Biochemist: This site poses a mixed problem: greasy side chains sit beside acidic ones, with exposed backbone along a strand. A binder must bury the first, satisfy the second and avoid wasting polar groups. The target is an N-acetyltransferase domain-containing protein from Bacillales, and the binder is a nanobody.

Target sequence: MEYHFVTKLSESQIEQLEKMFQVEWWTKGREFGDIKMMIENSDTIIGCCDPSNNELIGFTRVLTDYVYKAFIFDVIVKEPYRGKNLGRVLIDFVLETPSLQKVKHFELYCLPEMVSFYKKWDFSEELGELTFMRKVRK

Starting nanobody: QVQLVEYGGGSVQAGGYLRLSCVASGSTSGIVYMGWYRQAPGKERELVASILQDGSTDYADSVKGRFTISRDNAKNTVYLQMNSLKPEDTAVYYCAAFSVSRDSRTYWGQGTQVTVSS

Predicted structure:
């Protein structure tokens, strides 16, 4: 089945995205206004829609400088469409996006059980001599 | 399989214009976006313009305002209107199509030469 892709979301699709976020533990609680700001400040967004009704069924977003780094965030597939390669299609789309072809490193966070999935594109947990550090604002 | 054939390359003087077209054939229903890349001698291939299924476009900064990409879905054809051509636009221009099917992949045309003389 063909998918329909968008790089801008309608107001209705942002509402649909808000509902999708409530299902996932790392995005649960995101509110509509903050989601709009998030989209506006993401360098690339990719929405995947059901071609029969334009319903949003998959999403991801990228923050990038277009040269050295691209960070892939919020890879989400609506539950009825999971296990059908849609997650793969979203990652393929990101990596094949024309404006990202100069990017040296693609980076993401994933659950431990998803590591083998991302290794299909040669993502690796190995950072060489680097360590990841996070500051949590109180 | 998707086959891409470019048309419309050639030589023009600076300030001139050309219109490229790229015709897709084969299993075209899975094409998500099409675009144009160019490669000058000794340089890396670079994006020129792309167009998504929904008509959304993206352009390299170096061509914004001068080049326009468009698509005719009925003919499986993408066009690149190149206005105000400069010598630095001289390159081989390649059509590309990203197709989602059983195997997601990008297909490439053979390329067409564009030469802009001063």
């Amino acid at each position: 089945m063909e998918y329909h892709f968008v790089t801008k979301l309608s107001e209705s699709q942002i509402e649909q995205l808000e509902k999708m976020f409530q299902v996932e533990w790392w995005t649960k609680g995101r509110e509509f206004g903050d989601i709009k700001m998030m989209i506006e400040n993401s360098d690339t967004i990719i929405g995947c829609c059901d071609p029969s009704n334009n319903e949003l069924i998959g999403f991801t977003r990228v923050l990038t400088d277009y040269v050295y780094k691209a960070f892939i965030f919020d890879v989400i597939v609506k539950e009825p469409y999971r296990g059908k390669n849609l997650g793969r299609v979203l990652i393929d789309f990101v990596l094949e996006t024309p404006s990202l072809q100069k990017v040296k490193h693609f980076e993401l966070y994933c659950l431990p059980e998803m590591v083998s999935f991302y290794k299909k594109w040669d993502f690796s947990e190995e950072l060489g001599e680097l360590t990841f550090m996070r500051k949590v604002r109180k | 399989q998707v086959q891409l054939v470019e048309y419309g390359g050639g030589s023009v003087q600076a300030g001139g214009y050309l219109r490229l077209s790229c015709v897709a054939s084969g299993s075209t229903s899975g094409i998500v976006y099409m675009g144009w890349y160019r490669q000058a001698p000794g340089k890396e291939r670079e994006l020129v313009a792309s167009i998504l299924q929904d008509g959304s476009t993206d352009y390299a900064d170096s061509v914004k305002g001068r080049f326009t990409i468009s698509r005719d879905n009925a003919k499986n054809t993408v066009y690149l209107q190149m206005n105000s051509l400069k010598p630095e636009d001289t390159a081989v221009y390649y059509c590309a199509a990203f197709s989602v099917s059983r195997d997601s992949r990008t297909y490439w045309g053979q390329g067409t030469q564009v030469t802009v003389s001063s």

Structural biologist: Everything here, structures and binding outcomes alike, is computed, not measured. The target's strand supplies Phe5 and Val6, its helices Val89, Asp92, Phe93 and Glu96, and its loops Thr7 and Pro98. The starting nanobody reaches them with all three CDRs.

Biochemist: The first mutant is Tyr33Glu + Gln53Asn, in CDR1 and CDR2. How does it compare with the start?

Structural biologist: It underperforms in silico. Tyr33 lies on the target's Phe93, Glu96 and Pro98 and hydrogen-bonds to the backbone of Glu96, while Gln53 does the same to the backbone of Phe5. The mutant has no reliably modelled pose. Putting a negative charge near the target's Glu96 probably hurts, though the two changes aren't separated.

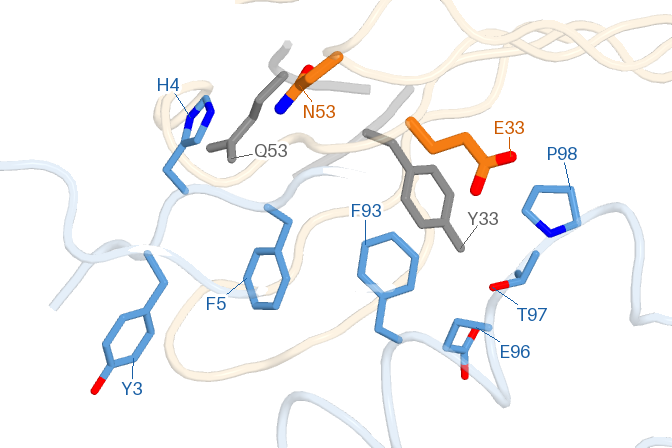
Tyr33Glu + Gln53Asn, with old side chains in gray, new ones in orange and target residues including Phe5, Phe93 and Glu96 in blue. In every panel, a dashed line is a polar contact in that particular model; the text goes by what most predictions agree on, which may be fewer bonds.

Biochemist: Next, Tyr33Leu + Leu52Lys, against the same incumbent?

Structural biologist: This pair is expected to reduce affinity. Leu52, in CDR2, packs against the target's Val6, Thr7 and Phe93. Lysine there would place a charge in greasy surroundings, and leucine at 33 can't make tyrosine's side-chain hydrogen bond. Either could contribute; the pose is too uncertain to say more.

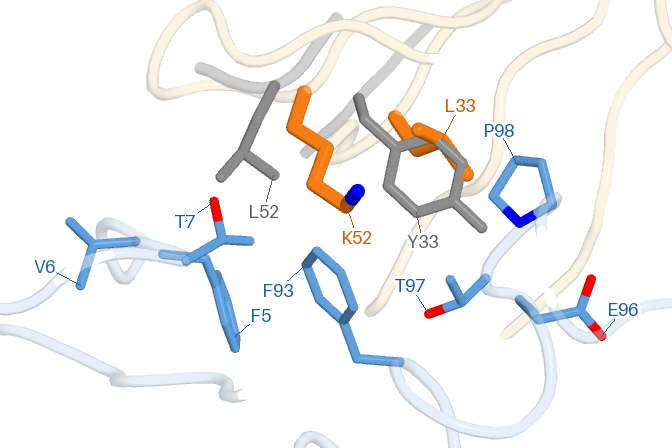
Tyr33Leu + Leu52Lys near the target's Val6, Thr7, Phe93 and Glu96.

Biochemist: And Asp54Tyr + Ser104Lys, which touches CDR2 and CDR3?

Structural biologist: It ranks below the incumbent. Asp54 rests on the target's Val6; Ser104 hydrogen-bonds to the target's Arg88 and Asp92. No dependable interface is predicted for the mutant, so its contacts don't explain the loss. Swapping small serine for long lysine may disturb a close fit.

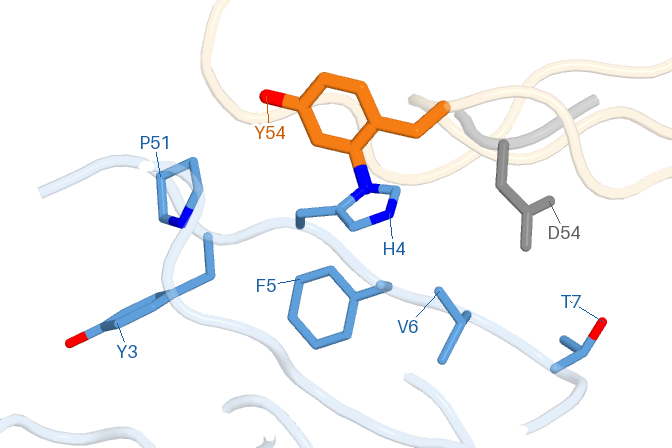
Asp54Tyr beside the target's Phe5, Val6 and Thr7.

Biochemist: What about Ser56Leu + Val100Arg?

Structural biologist: The prediction is again worse than the incumbent. Ser56, in CDR2, only grazes the target's Thr7, whereas Val100, in CDR3, packs on the target's Val89. A plausible reason is that arginine brings charge to a greasy contact, but the model gives no trustworthy pose to confirm it.

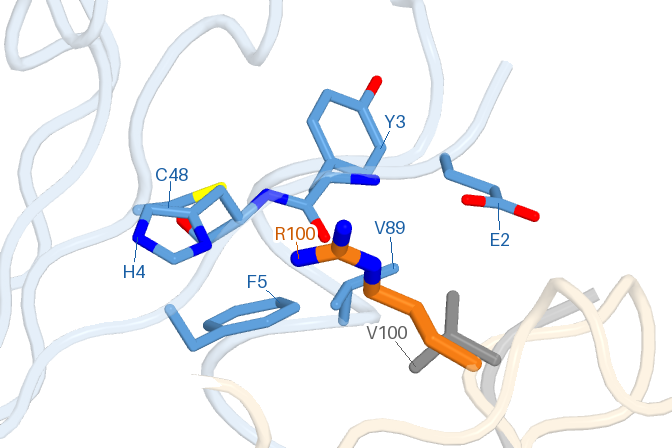
Val100Arg laid onto the earlier design's pose, near the target's Phe5 and Val89.

Biochemist: Tyr33 comes up again in Tyr33Ser + Ser56Asp. Does the smaller side chain serve?

Structural biologist: No, this mutant underperforms in silico. Serine is too small to replace tyrosine's broad contact with the target's Phe93 and Pro98, which may be the cost. Ser56Asp could matter too, and the binding mode is unresolved.

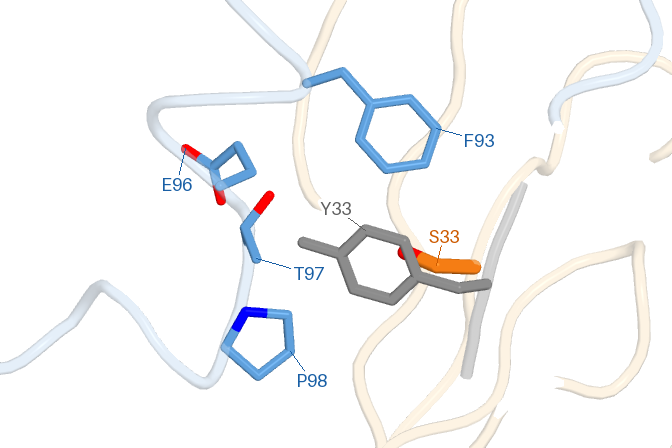
Tyr33Ser near the target's Phe93, Glu96 and Pro98.

Biochemist: Now Tyr33Trp + Arg102Tyr, the second change being in CDR3?

Structural biologist: It outperforms the incumbent, so both changes carry forward. Trp33 keeps packing on the target's Phe93 and Pro98 but loses tyrosine's contacts with Glu96, including the hydrogen bond. Residue 102, which had only brushed the target's Arg88, now hydrogen-bonds to it through its own backbone. Trp33's larger aromatic surface may compensate for what is lost, but the pair shares the credit.

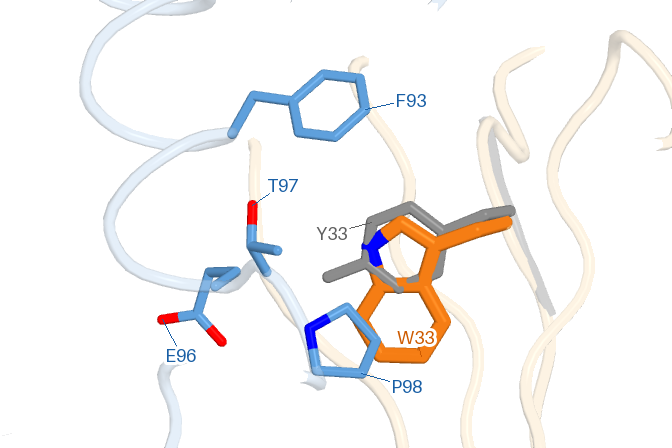
Tyr33Trp against the target's Phe93, Glu96 and Pro98.

Biochemist: From that new incumbent, Trp33Thr + Gln53Ile?

Structural biologist: The predicted drop is large. Threonine gives up the aromatic surface facing the target's Phe93 and Pro98, and isoleucine can't make Gln53's side-chain hydrogen bond to the backbone of the target's Phe5. Both losses are plausible causes, but no firm pose emerges.

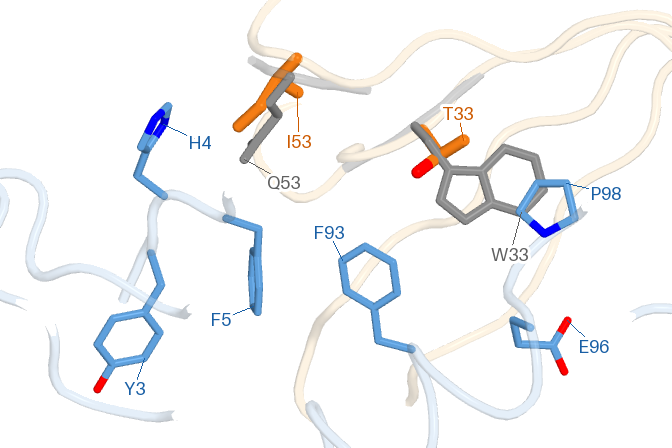
Trp33Thr + Gln53Ile laid onto the earlier design's pose, near the target's Phe5, Phe93 and Pro98.

Biochemist: Phe98Leu + Ser104Gly stays within CDR3. What happens?

Structural biologist: It is expected to reduce affinity. Phe98 packs on the target's Asp92, Phe93 and Glu96, and Ser104 hydrogen-bonds nearby. Glycine has no side chain to make that bond, and leucine lacks phenylalanine's aromatic ring. The model can't place the mutant well enough to apportion the loss.

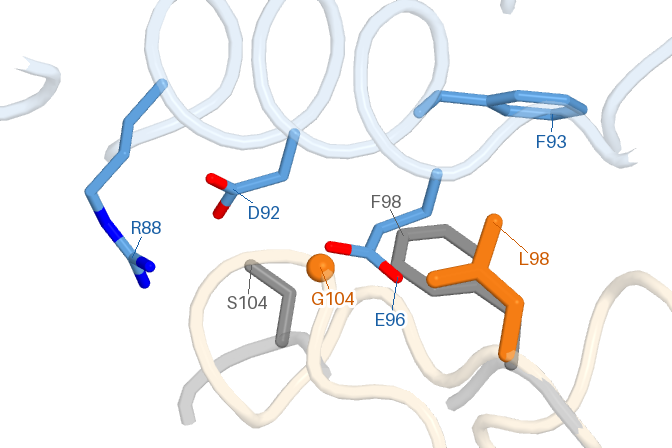
Phe98Leu + Ser104Gly laid onto the earlier design's pose, near the target's Arg88, Asp92, Phe93 and Glu96.

Biochemist: Then Ser50Thr + Phe98Arg, in CDR2 and CDR3?

Structural biologist: This one outperforms the incumbent and replaces it. Thr50 keeps serine's contact with the target's Pro98. Arg98 still packs on the target's Asp92 and Phe93 and adds salt bridges to Asp92 and Glu96, a natural match of opposite charges. Ser104 loses its contacts with Asp92, so there is a trade.

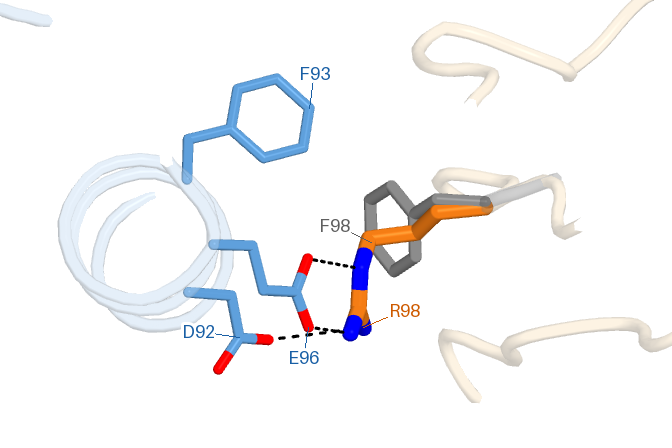
Phe98Arg, with the old binder laid onto the new pose, beside the target's Asp92, Phe93 and Glu96.

Biochemist: Does Asp54Arg + Ser101Thr improve on that?

Structural biologist: It falls far behind in the prediction. In the incumbent, Asp54 packs on the target's Val6 and hydrogen-bonds to the backbone of Thr7; Ser101 sits at the margin. Reversing the charge at 54 is the likelier problem, though the pose is unreliable and the changes came together.

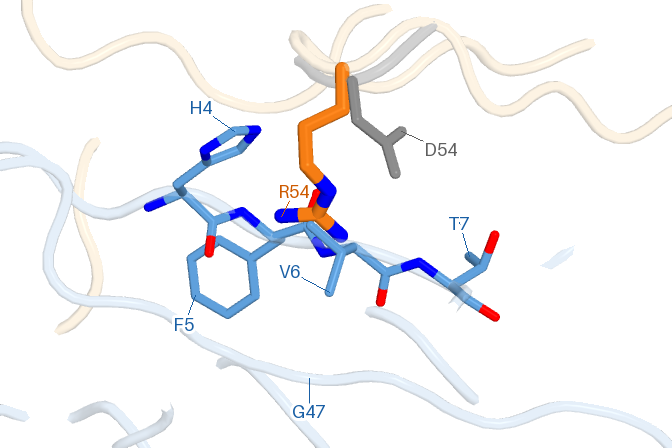
Asp54Arg laid onto the earlier design's pose, near the target's Phe5, Val6 and Thr7.

Biochemist: Tyr59Asn + Val100Leu keeps residue 100 greasy. Is that enough?

Structural biologist: Not here: the mutant ranks worse. Asn59 has the same slight contact with the target's Pro98 and Ser99 as tyrosine had. Leu100 keeps the target's Phe5 and Val89 and even adds Tyr3. The listed contacts therefore don't explain the result.

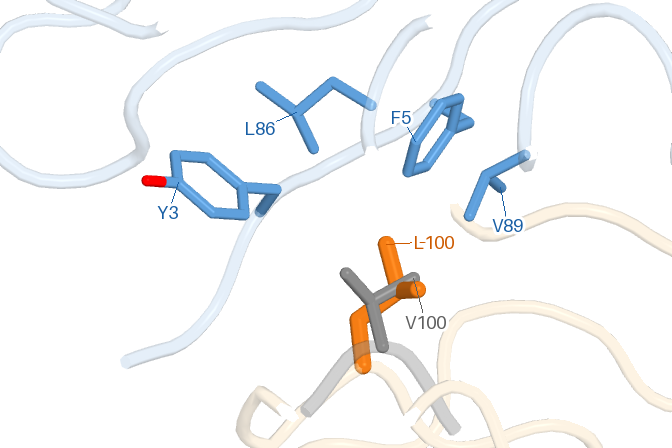
Val100Leu near the target's Tyr3, Phe5 and Val89.

Biochemist: Val32Ile + Arg98Phe restores the original residue at 98. And the outcome?

Structural biologist: It is much worse in silico. Ile32, in CDR1, retains valine's contacts with the target's Phe5 and Phe93. Phe98 regains Glu96 packing but gives up both salt bridges, and the whole pose shifts. Losing those charge pairs may contribute, but isoleucine's extra bulk can't be excluded.

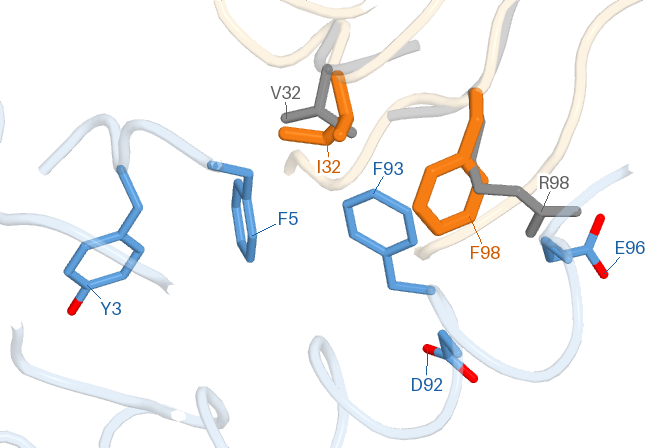
Val32Ile + Arg98Phe, with the old binder laid onto the new pose, near the target's Phe5, Asp92, Phe93 and Glu96.

Biochemist: Here is the same change at 98 with a different partner: Asp58Asn + Arg98Phe.

Structural biologist: Again the predicted loss is large. Asp58, in CDR2, packs on the target's Thr97, Pro98 and Ser99 and hydrogen-bonds to Ser99; Asn58 merely skims Ser99. The salt bridges from 98 disappear as well. Losing both sets of polar contacts may explain the drop.

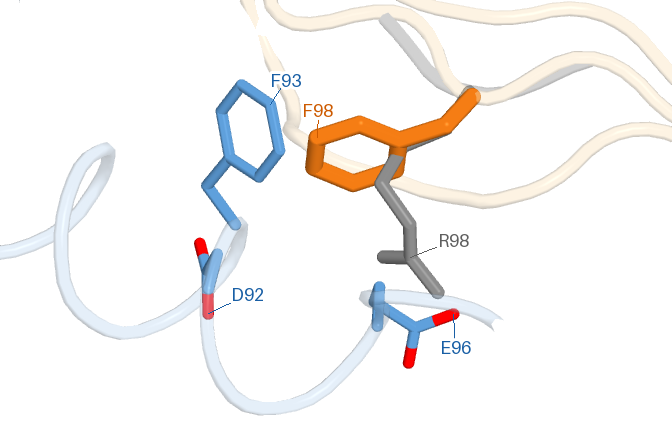
Arg98Phe, with the old binder laid onto the new pose, facing the target's Asp92, Phe93 and Glu96.

Biochemist: Val32Phe + Thr50Leu adds greasy bulk at two positions. Does it pay?

Structural biologist: No, it is expected to reduce affinity strongly. Val32 packs on the target's Phe5 and Phe93, and Thr50 on its Pro98. The larger side chains may not fit in the space available, but without a credible pose that remains a guess.

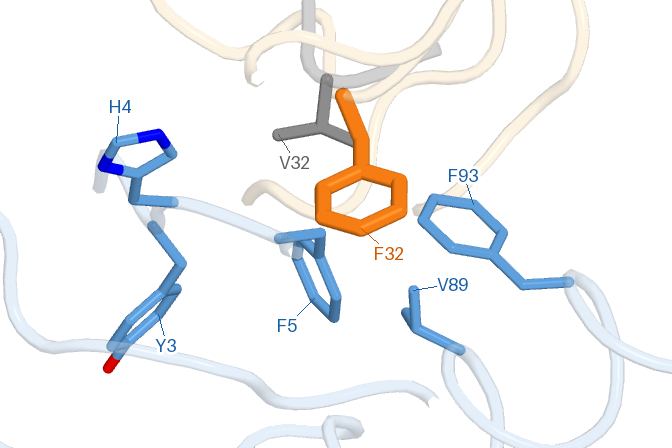
Val32Phe laid onto the earlier design's pose, near the target's Phe5, Val89 and Phe93.

Biochemist: Tyr59Pro + Tyr102Thr works at the edge. How does it fare?

Structural biologist: It ranks far below the incumbent. Both tyrosines make only marginal contacts, Tyr59 with the target's Pro98 and Ser99, Tyr102 with its Asn85. Lost contacts alone don't account for so large a drop. Proline restricts the backbone, which might disturb CDR2.

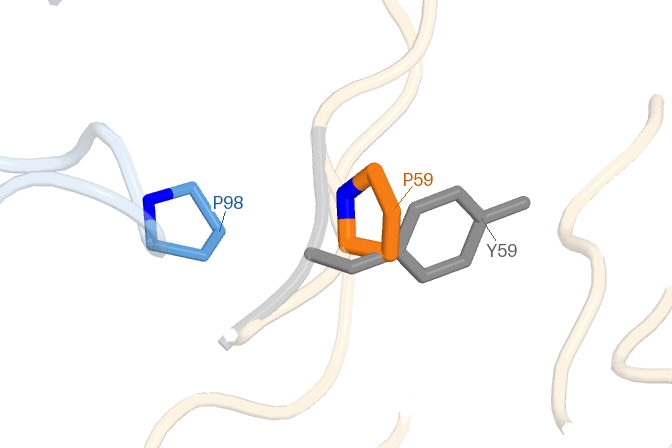
Tyr59Pro near the target's Pro98.

Biochemist: Arg98Phe returns, this time as Leu52Phe + Arg98Phe.

Structural biologist: With this partner it outperforms the incumbent, and both changes are kept. Phe52 packs on the target's Phe93, as leucine did, and adds Thr7. The pose shifts: Trp33 regains the target's Pro98, Asp54 gains a hydrogen bond to Thr7 and Ser104 one to Asp92. These gains may outweigh the lost salt bridges, so residue 98 seems to depend on its surroundings.

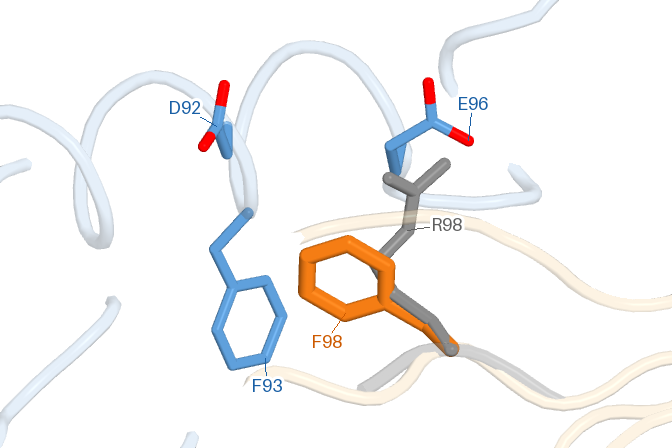
Arg98Phe, with the old binder laid onto the new pose, near the target's Asp92, Phe93 and Glu96.

Biochemist: And Phe52Tyr + Thr106Lys, on top of that?

Structural biologist: It is expected to enhance affinity and becomes the incumbent. Tyr52 holds the same contacts with the target's Thr7 and Phe93. In CDR3, Lys106 replaces threonine's hydrogen bond to the target's Glu96 with a salt bridge, pairing opposite charges. Trp33 also gains a hydrogen bond to the backbone of Glu96. The two changes share the credit.

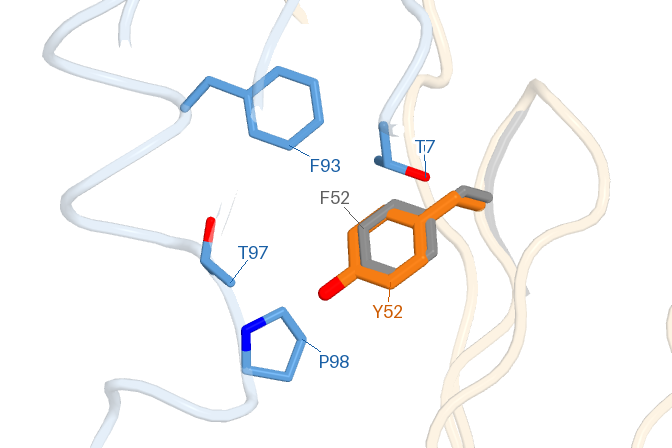
Phe52Tyr near the target's Thr7, Phe93 and Pro98.

Biochemist: So which design stands at the end?

Structural biologist: That last mutant is the overall best, predicted to be far better than the start, with a confidently modelled interface. It carries Tyr33Trp, Ser50Thr, Leu52Tyr, Arg102Tyr and Thr106Lys; residue 98 is phenylalanine again.

Final nanobody: QVQLVEYGGGSVQAGGYLRLSCVASGSTSGIVWMGWYRQAPGKERELVATIYQDGSTDYADSVKGRFTISRDNAKNTVYLQMNSLKPEDTAVYYCAAFSVSYDSRKYWGQGTQVTVSS

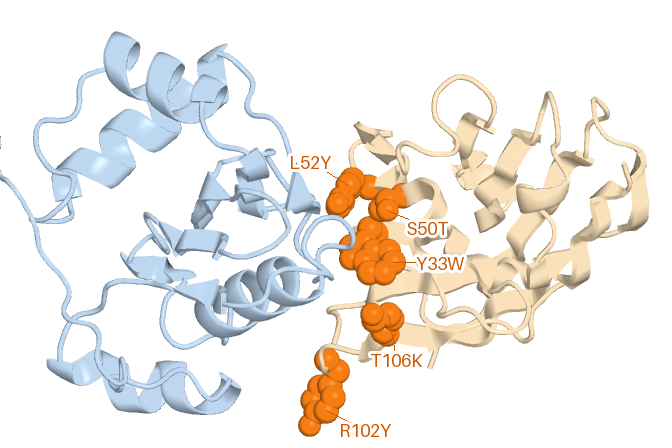
The whole final complex, with the target pale blue, the binder pale orange and the side chains that differ from the start shown as orange spheres.

Biochemist: What, then, does this target want from a binder?

Structural biologist: The predictions favor a large aromatic at 33, against the target's Phe93 and Pro98; glutamate, leucine, serine and threonine all sit in losing pairs. At 52 they favor an aromatic over lysine, and leucine is workable. Valine is the safest choice at 32 and 100, since even greasy replacements came with losses.

For polar contacts, keep Gln53 for the target's strand backbone, Asp54 for Thr7, Asp58 for the loop at Ser99 and Ser104 for Asp92. Lysine at 106 suits the target's Glu96. Residue 98 can be phenylalanine or arginine, depending on its neighbors.

Avoid negative charge at 33, positive charge at 52, 54 or 100, and proline at 59. Most of these lessons come from paired changes, so they are leads to test singly, not settled rules.